The starting design is an 84-residue minibinder that lays two helices against a drug:proton antiporter from the Burkholderia cepacia complex. All structures and binding outcomes described here are computed predictions, not measurements.

Target sequence, possibly a single domain: MEWHCCEFEHLSAVDLYAILRARNAVLVVEDAHTHLDIDGKDAGALHVYATQRHGDAAEVAAYARILPGDDIDPDVVIDKVLTSEACRDDDTLEHLLERALTAAHAAWPDAALRTHVPAARQAFYKQFGFRKAYGPFLHQGAPFVGMIRPAQRAAGALRQLLSRAVSVQRDRNEEARADGRAHGRLAADSGANR

Starting binder sequence: SEEKERRREELEAWYKAYKKQLKYYKGIQKELQEELDKAEAAGSGGENKKLIKTLKKQLKNIKVFIANVKGDVEEVEAELKELQ

Backbone model:
Amino acid sequence: MEWHCCEFEHLSAVDLYAILRARNAVLVVEDAHTHLDIDGKDAGALHVYATQRHGDAAEVAAYARILPGDDIDPDVVIDKVLTSEACRDDDTLEHLLERALTAAHAAWPDAALRTHVPAARQAFYKQFGFRKAYGPFLHQGAPFVGMIRPAQRAAGALRQLLSRAVSVQRDRNEEARADGRAHGRLAADSGANR
Amino acid sequence: SEEKERRREELEAWYKAYKKQLKYYKGIQKELQEELDKAEAAGSGGENKKLIKTLKKQLKNIKVFIANVKGDVEEVEAELKELQ
């Protein structure tokens, strides 16, 4: 198993294809969630992944995307977290998170990290310094939580971070309630400009 | 110690955040209950029946969420107590 951390422009076409194939297989097909997985954010991200040989091709065994913050939301986001089916009963996910945290810290040492995870996975992420900051909220009909790993432990910085988390929570709940109303009465404005 | 006081301040920030989330979710519960009461009072017509079903599902979900956030508050309270 070979580990990589690459900016988008340094991904080979072969590795990029393998990453997108794994994301489609796990996050769209296996999770049974129809969504636009290739969302335009990959070019600005760090890509942390492991490859394994399967015959004459390398396949992605684990992957995480790391998105930088901006002036409005300074938090670094870890998303698109996956492991292949063959690598779910071992320590591959733990190694993935360790490498993702290392990469995020090297690139953005002062930024807090944020991720949305299934509610059932909270205990796992807590081992890596994450704590639930908001939620639960429904994502694809399943309960998720927002988890944050603060960069600074000073109470003032933490209070600011948690204030932003409350705003994210409000937005997620407004989206869920709008979906419920759209389901009960078909609306042309379902989430377009709300 | 200085580290103990820093940890207390961190936990108090988490506590306040969870209390705000709990208040927010209880507000949503109240709104959904009021909407359900109005819908039930208006009768059981076809489209109104679907609205009632949706509101009941949302109320069930929000009750589970409230219980979850109460667990977060209790966890922080326990951590604060252990620091004394």
């Amino acid at each position: 198993m070979e580990w990589h951390c690459c900016e988008f422009e340094h991904l080979s076409a072969v590795d990029l294809y393998a990453i997108l194939r794994a994301r489609n297989a796990v996050l769209v097909v296996e999770d049974a969630h129809t969504h636009l997985d290739i969302d335009g954010k990959d070019a600005g991200a760090l890509h942390v992944y492991a490859t394994q040989r399967h015959g004459d091709a390398a396949e992605v065994a684990a992957y995480a995307r790391i998105l930088p913050g901006d002036d409005i939301d300074p938090d670094v986001v870890i998303d698109k977290v996956l492991t292949s089916e063959a690598c779910r009963d071992d320590d591959t996910l733990e190694h993935l998170l360790e490498r993702a945290l290392t990469a995020a810290h090297a690139a953005w040492p002062d930024a807090a990290l944020r991720t949305h995870v299934p509610a059932a996975r909270q205990a796992f992420y807590k081992q890596f310094g994450f704590r639930k900051a908001y939620g639960p909220f429904l994502h694809q009909g399943a309960p998720f939580v927002g988890m944050i790993r603060p960069a600074q432990r000073a109470a003032g910085a933490l209070r600011q971070l948690l204030s932003r988390a409350v705003s994210v929570q409000r937005d997620r709940n407004e989206e869920a309630r709008a979906d419920g109303r759209a389901h009960g009465r078909l609306a042309a404005d379902s989430g377009a400009n709300r | 110690s200085e580290e103990k006081e820093r940890r207390r301040e961190e936990l108090e920030a988490w506590y306040k955040a969870y209390k705000k989330q709990l208040k927010y979710y209880k507000g949503i519960q109240k709104e959904l209950q009021e909407e359900l009461d109005k819908a039930e009072a208006a009768g059981s017509g076809g489209e109104n029946k679907k609205l009632i079903k949706t509101l009941k599902k949302q109320l069930k979900n929000i009750k589970v969420f409230i219980a979850n956030v109460k667990g977060d508050v209790e966890e922080v309270e326990a951590e604060l107590k252990e620091l004394q």

On the binder's first helix, Ala13, Trp14 and Ala17 cover a hydrophobic patch formed by target Leu158 and Leu162. Binder Tyr18, Gln21 and Tyr25 hydrogen-bond to the target backbone at Lys132, Ala133 and Pro136, respectively. On the second helix, Phe65 rests on target Pro136, Phe137 and Leu138, while binder Asp72, Glu75 and Glu79 form salt bridges with target Lys132, Lys126 and Arg131. Each trial edits the best binder so far, called the incumbent.

## Trial 1: Tyr25

With phenylalanine in place of Tyr25, the complex is predicted to form less readily. The ring still lies against target Gly135 and Gln169, but the hydrogen bonds to Gln169 and the Pro136 backbone disappear with the hydroxyl, which probably explains the decline.

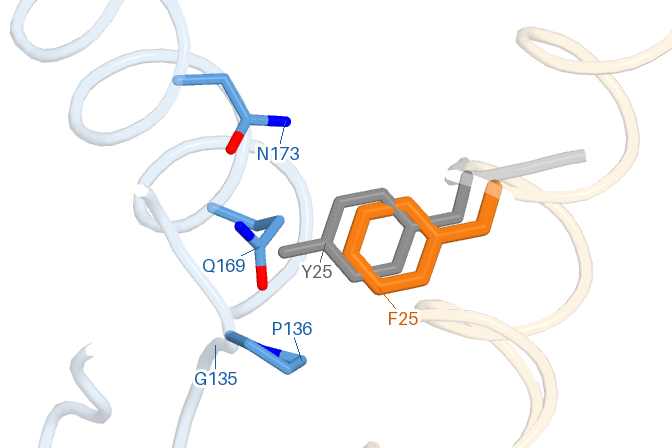
Phenylalanine (orange) in place of Tyr25 (gray), with target Gly135, Pro136, Gln169 and Asn173 in blue. Throughout, dashed lines are the polar contacts of just the one model drawn; the text goes by what most predictions agree on, which may be fewer bonds.

## Trial 2: Glu10, Gln58, Phe65, Glu79

With glycine in place of Glu10, arginine in place of both Gln58 and Phe65, and leucine in place of Glu79, predicted affinity falls far below the incumbent's. No reliable bound arrangement emerges. Losing the Phe65 ring, the salt bridge to target Arg131 or Glu10's contact with target Leu158 could each contribute.

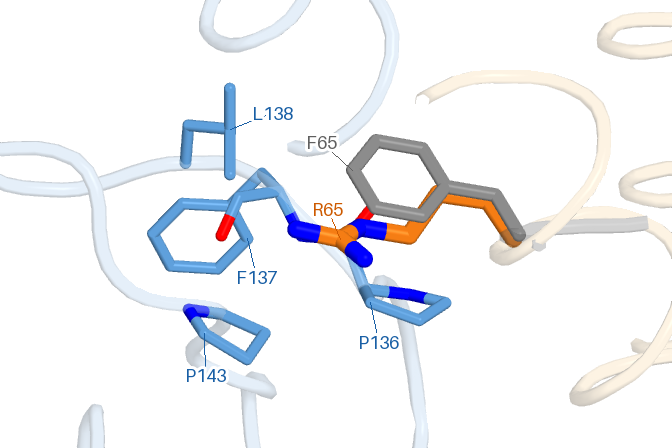
Arginine in place of Phe65, overlaid on the earlier pose beside target Pro136, Phe137 and Leu138.

## Trial 3: Glu31

The variant with glutamine in place of Glu31 is expected to bind about as well as the incumbent. Neither side chain holds a lasting contact with the target. Although binder Tyr24 gains a hydrogen bond to target Asn173, the edit is not kept.

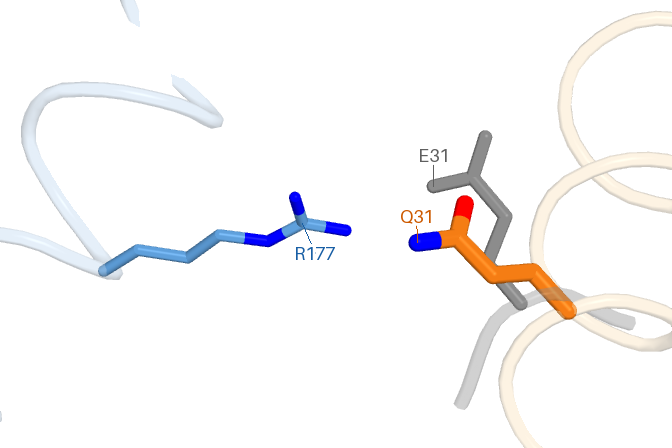
Glutamine in place of Glu31, shown with target Arg177.

## Trial 4: Glu47, Phe65

With phenylalanine in place of Glu47 and tryptophan in place of Phe65, the modelled complex forms far less readily. Its geometry is uncertain. Glu47 has no stable target partner, so a poor fit of the larger indole against target Pro136 to Leu138 is plausible, though the edits are not separated.

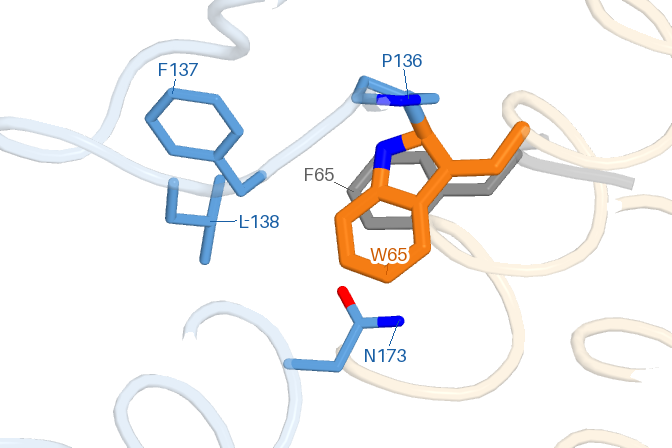
Tryptophan in place of Phe65, with target Pro136, Phe137, Leu138 and Asn173.

## Trial 5: Gln21

Predicted affinity with tyrosine in place of Gln21 decreases sharply. The original amide hydrogen-bonds to the backbone of target Ala133, in a strand. The variant cannot be placed with confidence, perhaps because a rigid ring cannot reproduce that bond in the same space.

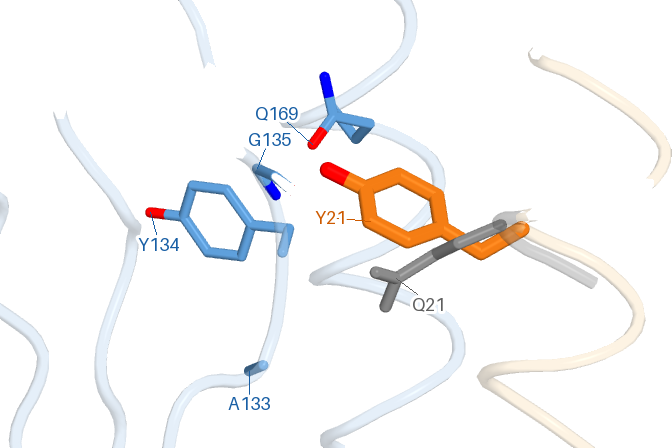
Tyrosine in place of Gln21, overlaid on the earlier pose beside target Ala133, Tyr134 and Gly135.

## Trial 6: Tyr25

The variant with leucine in place of Tyr25 is expected to bind far more weakly than the incumbent. It finds no well-defined position on the target. Leucine lacks both hydroxyl and ring, and the milder loss with phenylalanine suggests that a flat aromatic face suits the target loop at Gly135.

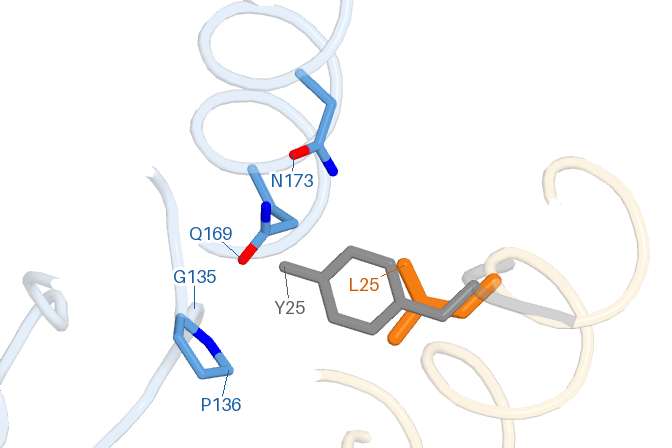
Leucine in place of Tyr25, overlaid on the earlier pose beside target Gly135, Pro136 and Gln169.

## Trial 7: Gln21

With leucine in place of Gln21, the complex is predicted to form much less readily. The binding mode is again unresolved. Leucine is near glutamine in size, but its side chain cannot hydrogen-bond to target Ala133, suggesting that the amide itself matters.

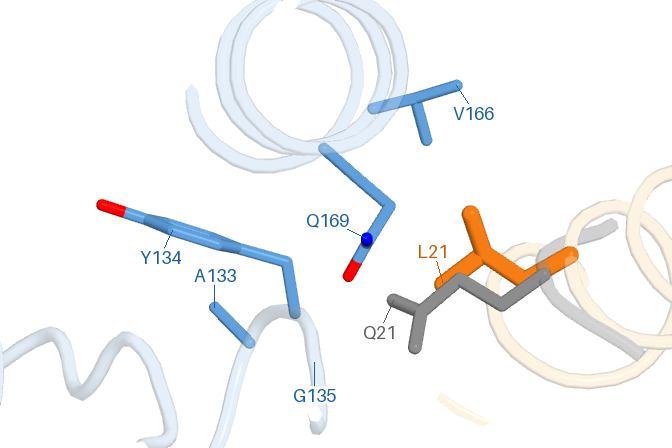
Leucine in place of Gln21, overlaid on the earlier pose beside target Ala133, Tyr134 and Val166.

## Trial 8: Tyr24

With glycine in place of Tyr24, computed affinity decreases relative to the incumbent. Packing against target Gln169 and Arg170 is lost, and glycine may also loosen the first helix. A new salt bridge between binder Glu35 and target Arg177 apparently does not compensate.

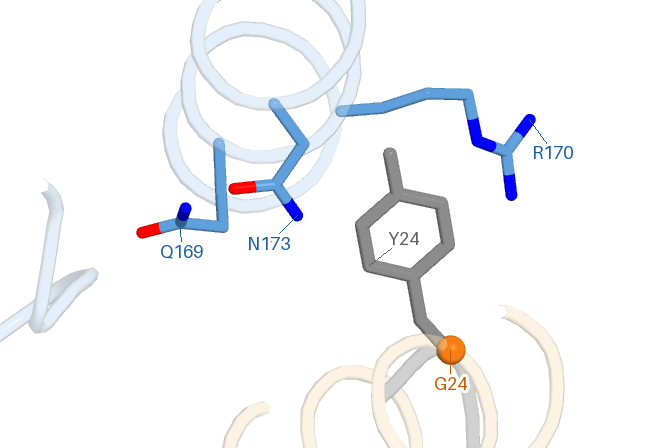
Glycine in place of Tyr24, with target Gln169, Arg170 and Asn173.

## Trial 9: Ile28, Glu31, Thr54, Lys60

The variant with lysine in place of Ile28, Glu31 and Thr54, plus glutamate in place of Lys60, is expected to bind much more weakly. Where Ile28 only grazes the target, Lys28 sits near target Arg177, and binder Lys54 approaches target Arg181. Positions 31 and 60 stay out of steady contact. Charge repulsion is a likely cause, although no edit is isolated.

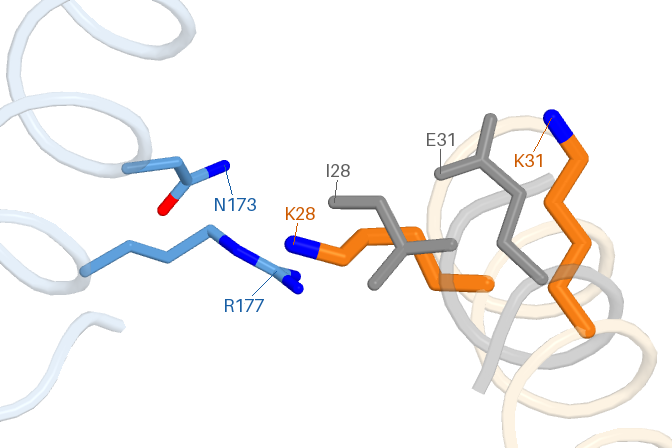
Lysine in place of Ile28 and Glu31, with target Asn173 and Arg177.

## Trial 10: Asn61

With phenylalanine in place of Asn61, the modelled complex forms far less readily. The small asparagine on the second helix just brushes target Leu138. A ring might crowd this spot, but the variant's placement is too uncertain to tell.

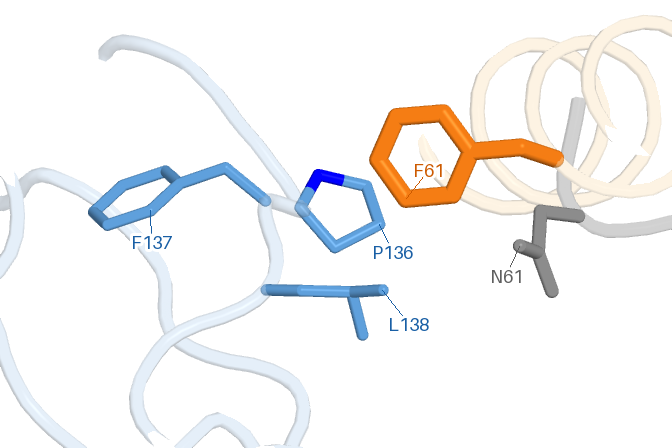
Phenylalanine in place of Asn61, with target Pro136, Phe137 and Leu138.

## Trial 11: Ala17

Predicted affinity with methionine in place of Ala17 drops steeply. Alanine's methyl group sits against target Leu162, whereas the variant has no dependable docked position. There is probably too little room for a long side chain. The starting design remains the incumbent.

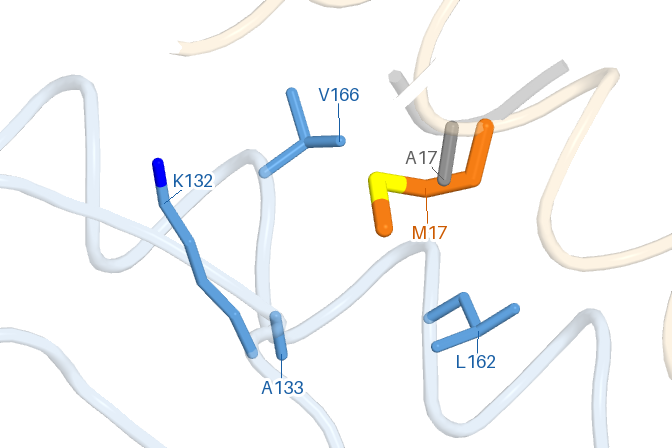
Methionine in place of Ala17, with target Ala133, Leu162 and Val166.

## Trial 12: Asn68

The variant with histidine in place of Asn68 is expected to bind more strongly and becomes the incumbent. Histidine keeps the contact with target Pro136, adds packing against Lys132 and hydrogen-bonds to Gln122. Binder Gln21 also gains a hydrogen bond to target Lys132. A polar ring seems to suit a site offering both packing surface and a hydrogen-bond partner.

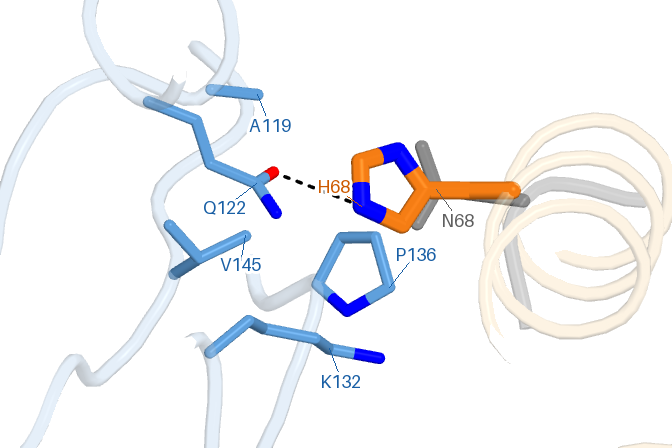
Histidine in place of Asn68, with target Gln122, Lys132 and Pro136.

## Trial 13: Arg6, Ala13

With alanine in place of Arg6 and leucine in place of Ala13, the complex is predicted to form more readily, and both edits carry forward. Leucine retains the contact with target Leu158 and also reaches Ala155, while binder Asp72 gains a hydrogen bond to target Gln122. Position 6 has no lasting contact either way, so fuller hydrophobic coverage is a plausible explanation, though neither edit is tested alone.

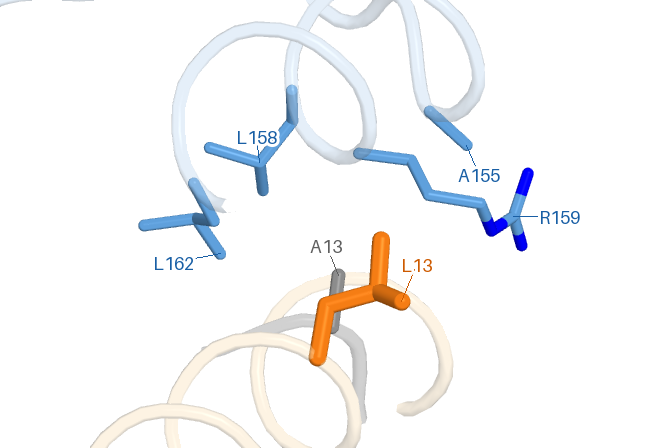
Leucine in place of Ala13, with target Ala155, Leu158 and Leu162.

## Trial 14: Ala17, Glu31

With asparagine in place of Ala17 and glutamine in place of Glu31, computed affinity decreases relative to the incumbent. Asn17 still touches target Leu162 and adds a hydrogen bond to the Ala133 backbone, while position 31 stays unengaged. However, binder Tyr18 loses its packing against target Lys132, and binder Gln21 and His68 lose hydrogen bonds to target Lys132 and Gln122. These losses may outweigh the gain.

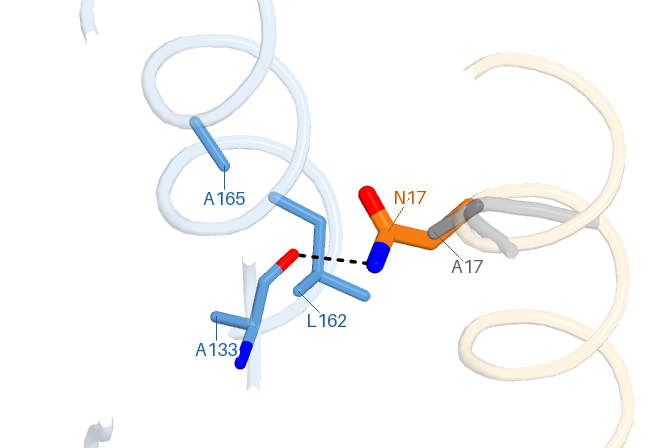
Asparagine in place of Ala17, with target Ala133, Leu162 and Ala165.

## Trial 15: Glu3, Trp14, Tyr24, His68

The variant with tryptophan in place of Glu3 and Tyr24, valine in place of Trp14 and phenylalanine in place of His68 is expected to bind far more weakly. No trustworthy complex results. Valine probably cannot span target Arg131 to Ala133 and the leucine patch as Trp14 does, and phenylalanine cannot hydrogen-bond to target Gln122. Each edit's share is unknown.

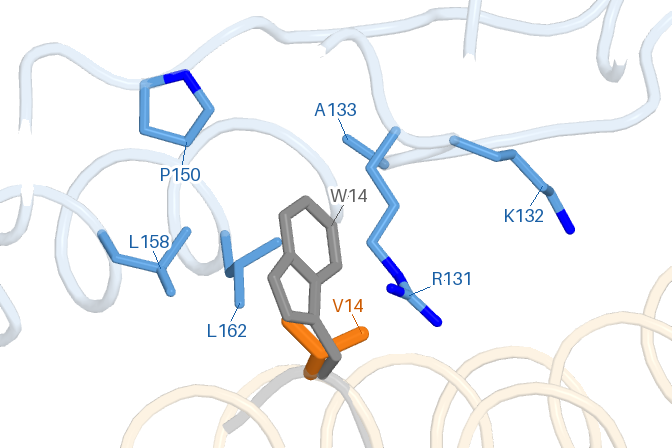
Valine in place of Trp14, overlaid on the earlier pose beside target Arg131, Ala133, Leu158 and Leu162.

## Trial 16: Ala17

With asparagine in place of Ala17 as the only edit, the modelled complex forms less readily. As in trial 14, Asn17 bonds to the target Ala133 backbone and binder Gln21 meets target Tyr134, while the same interactions with target Lys132 vanish. Binder Tyr25 also loses packing against target Pro136. Together with the methionine result, this suggests that larger residues here disturb the surrounding fit.

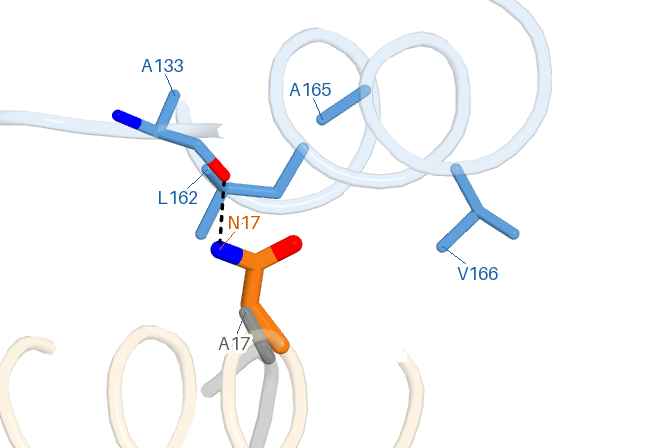
Asparagine in place of Ala17, with target Ala133, Leu162, Ala165 and Val166.

## Trial 17: Tyr25, Glu31, Thr54, Val64

With phenylalanine in place of both Tyr25 and Val64, glutamine in place of Glu31 and isoleucine in place of Thr54, predicted affinity increases, and all four edits are kept. Unlike valine, Phe64 reaches target Pro143, and binder His68 gains contact with target Val145. Phe25 stays against the target loop but gives up tyrosine's hydrogen bonds, and binder Tyr18 loses its bond to target Arg131. Positions 31 and 54 make no persistent contact. Since Phe25 alone is unfavorable in trial 1, the new packing may offset a cost there, but no edit can be credited individually.

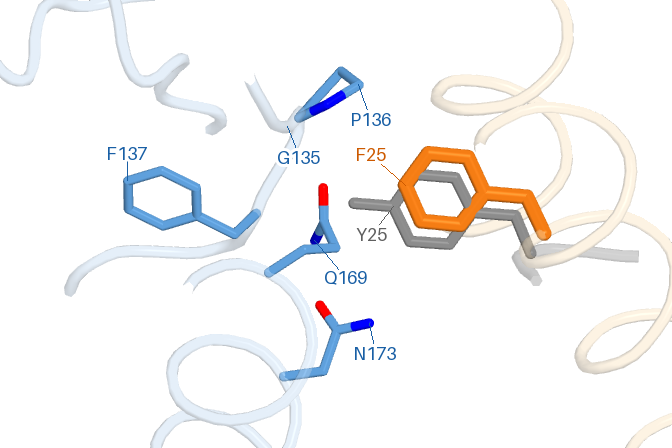
Phenylalanine in place of Tyr25, with target Gly135, Pro136, Gln169 and Asn173.

## Trial 18: Leu13

The variant with lysine in place of Leu13 is expected to bind much more weakly than the incumbent. Leucine lies against target Ala155 and Leu158, whereas the variant has no clear bound position. A charge is probably ill suited to this nonpolar patch, which accepts both alanine and leucine.

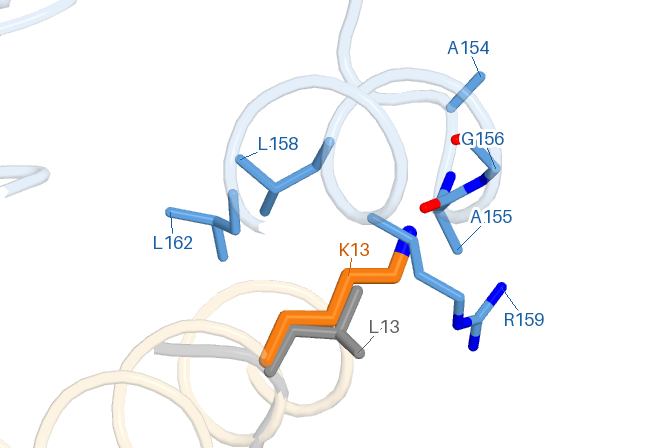
Lysine in place of Leu13, overlaid on the earlier pose beside target Ala155, Leu158 and Arg159.

## The best design and what the predictions favor

The trial 17 design is the best overall, with predicted binding far stronger than at the start. It carries Ala6, Leu13, Phe25, Gln31, Ile54, Phe64 and His68.

Final binder sequence: SEEKEARREELELWYKAYKKQLKYFKGIQKQLQEELDKAEAAGSGGENKKLIKILKKQLKNIKFFIAHVKGDVEEVEAELKELQ

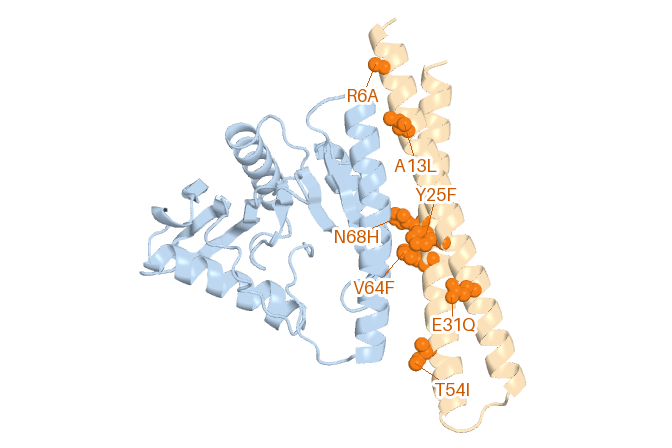
The final complex, with the target pale blue, the binder pale orange and side chains that differ from the start as orange spheres.

On the binder's first helix, the predictions favor nonpolar cover for target Ala155, Leu158 and Leu162: leucine at 13, tryptophan at 14 and a small alanine at 17. Binder Tyr18 and Gln21 supply hydrogen bonds to the target strand, and aromatic rings suit positions 24 and 25. On the second helix, the favored design sets phenylalanines at 64 and 65 against target Pro143 and Pro136 to Leu138, and histidine at 68 toward target Gln122. Acidic residues at 72, 75 and 79 pair with target Lys132, Lys126 and Arg131.

The predictions argue against enlarging binder Ala17, trading the Gln21 amide for leucine or tyrosine, removing the rings at 24 or 25, and placing lysine at 13 or a bulky ring at 61. Less directly, combined edits suggest avoiding replacement of binder Trp14 or Phe65, and keeping positive charge away from target Arg177 and Arg181.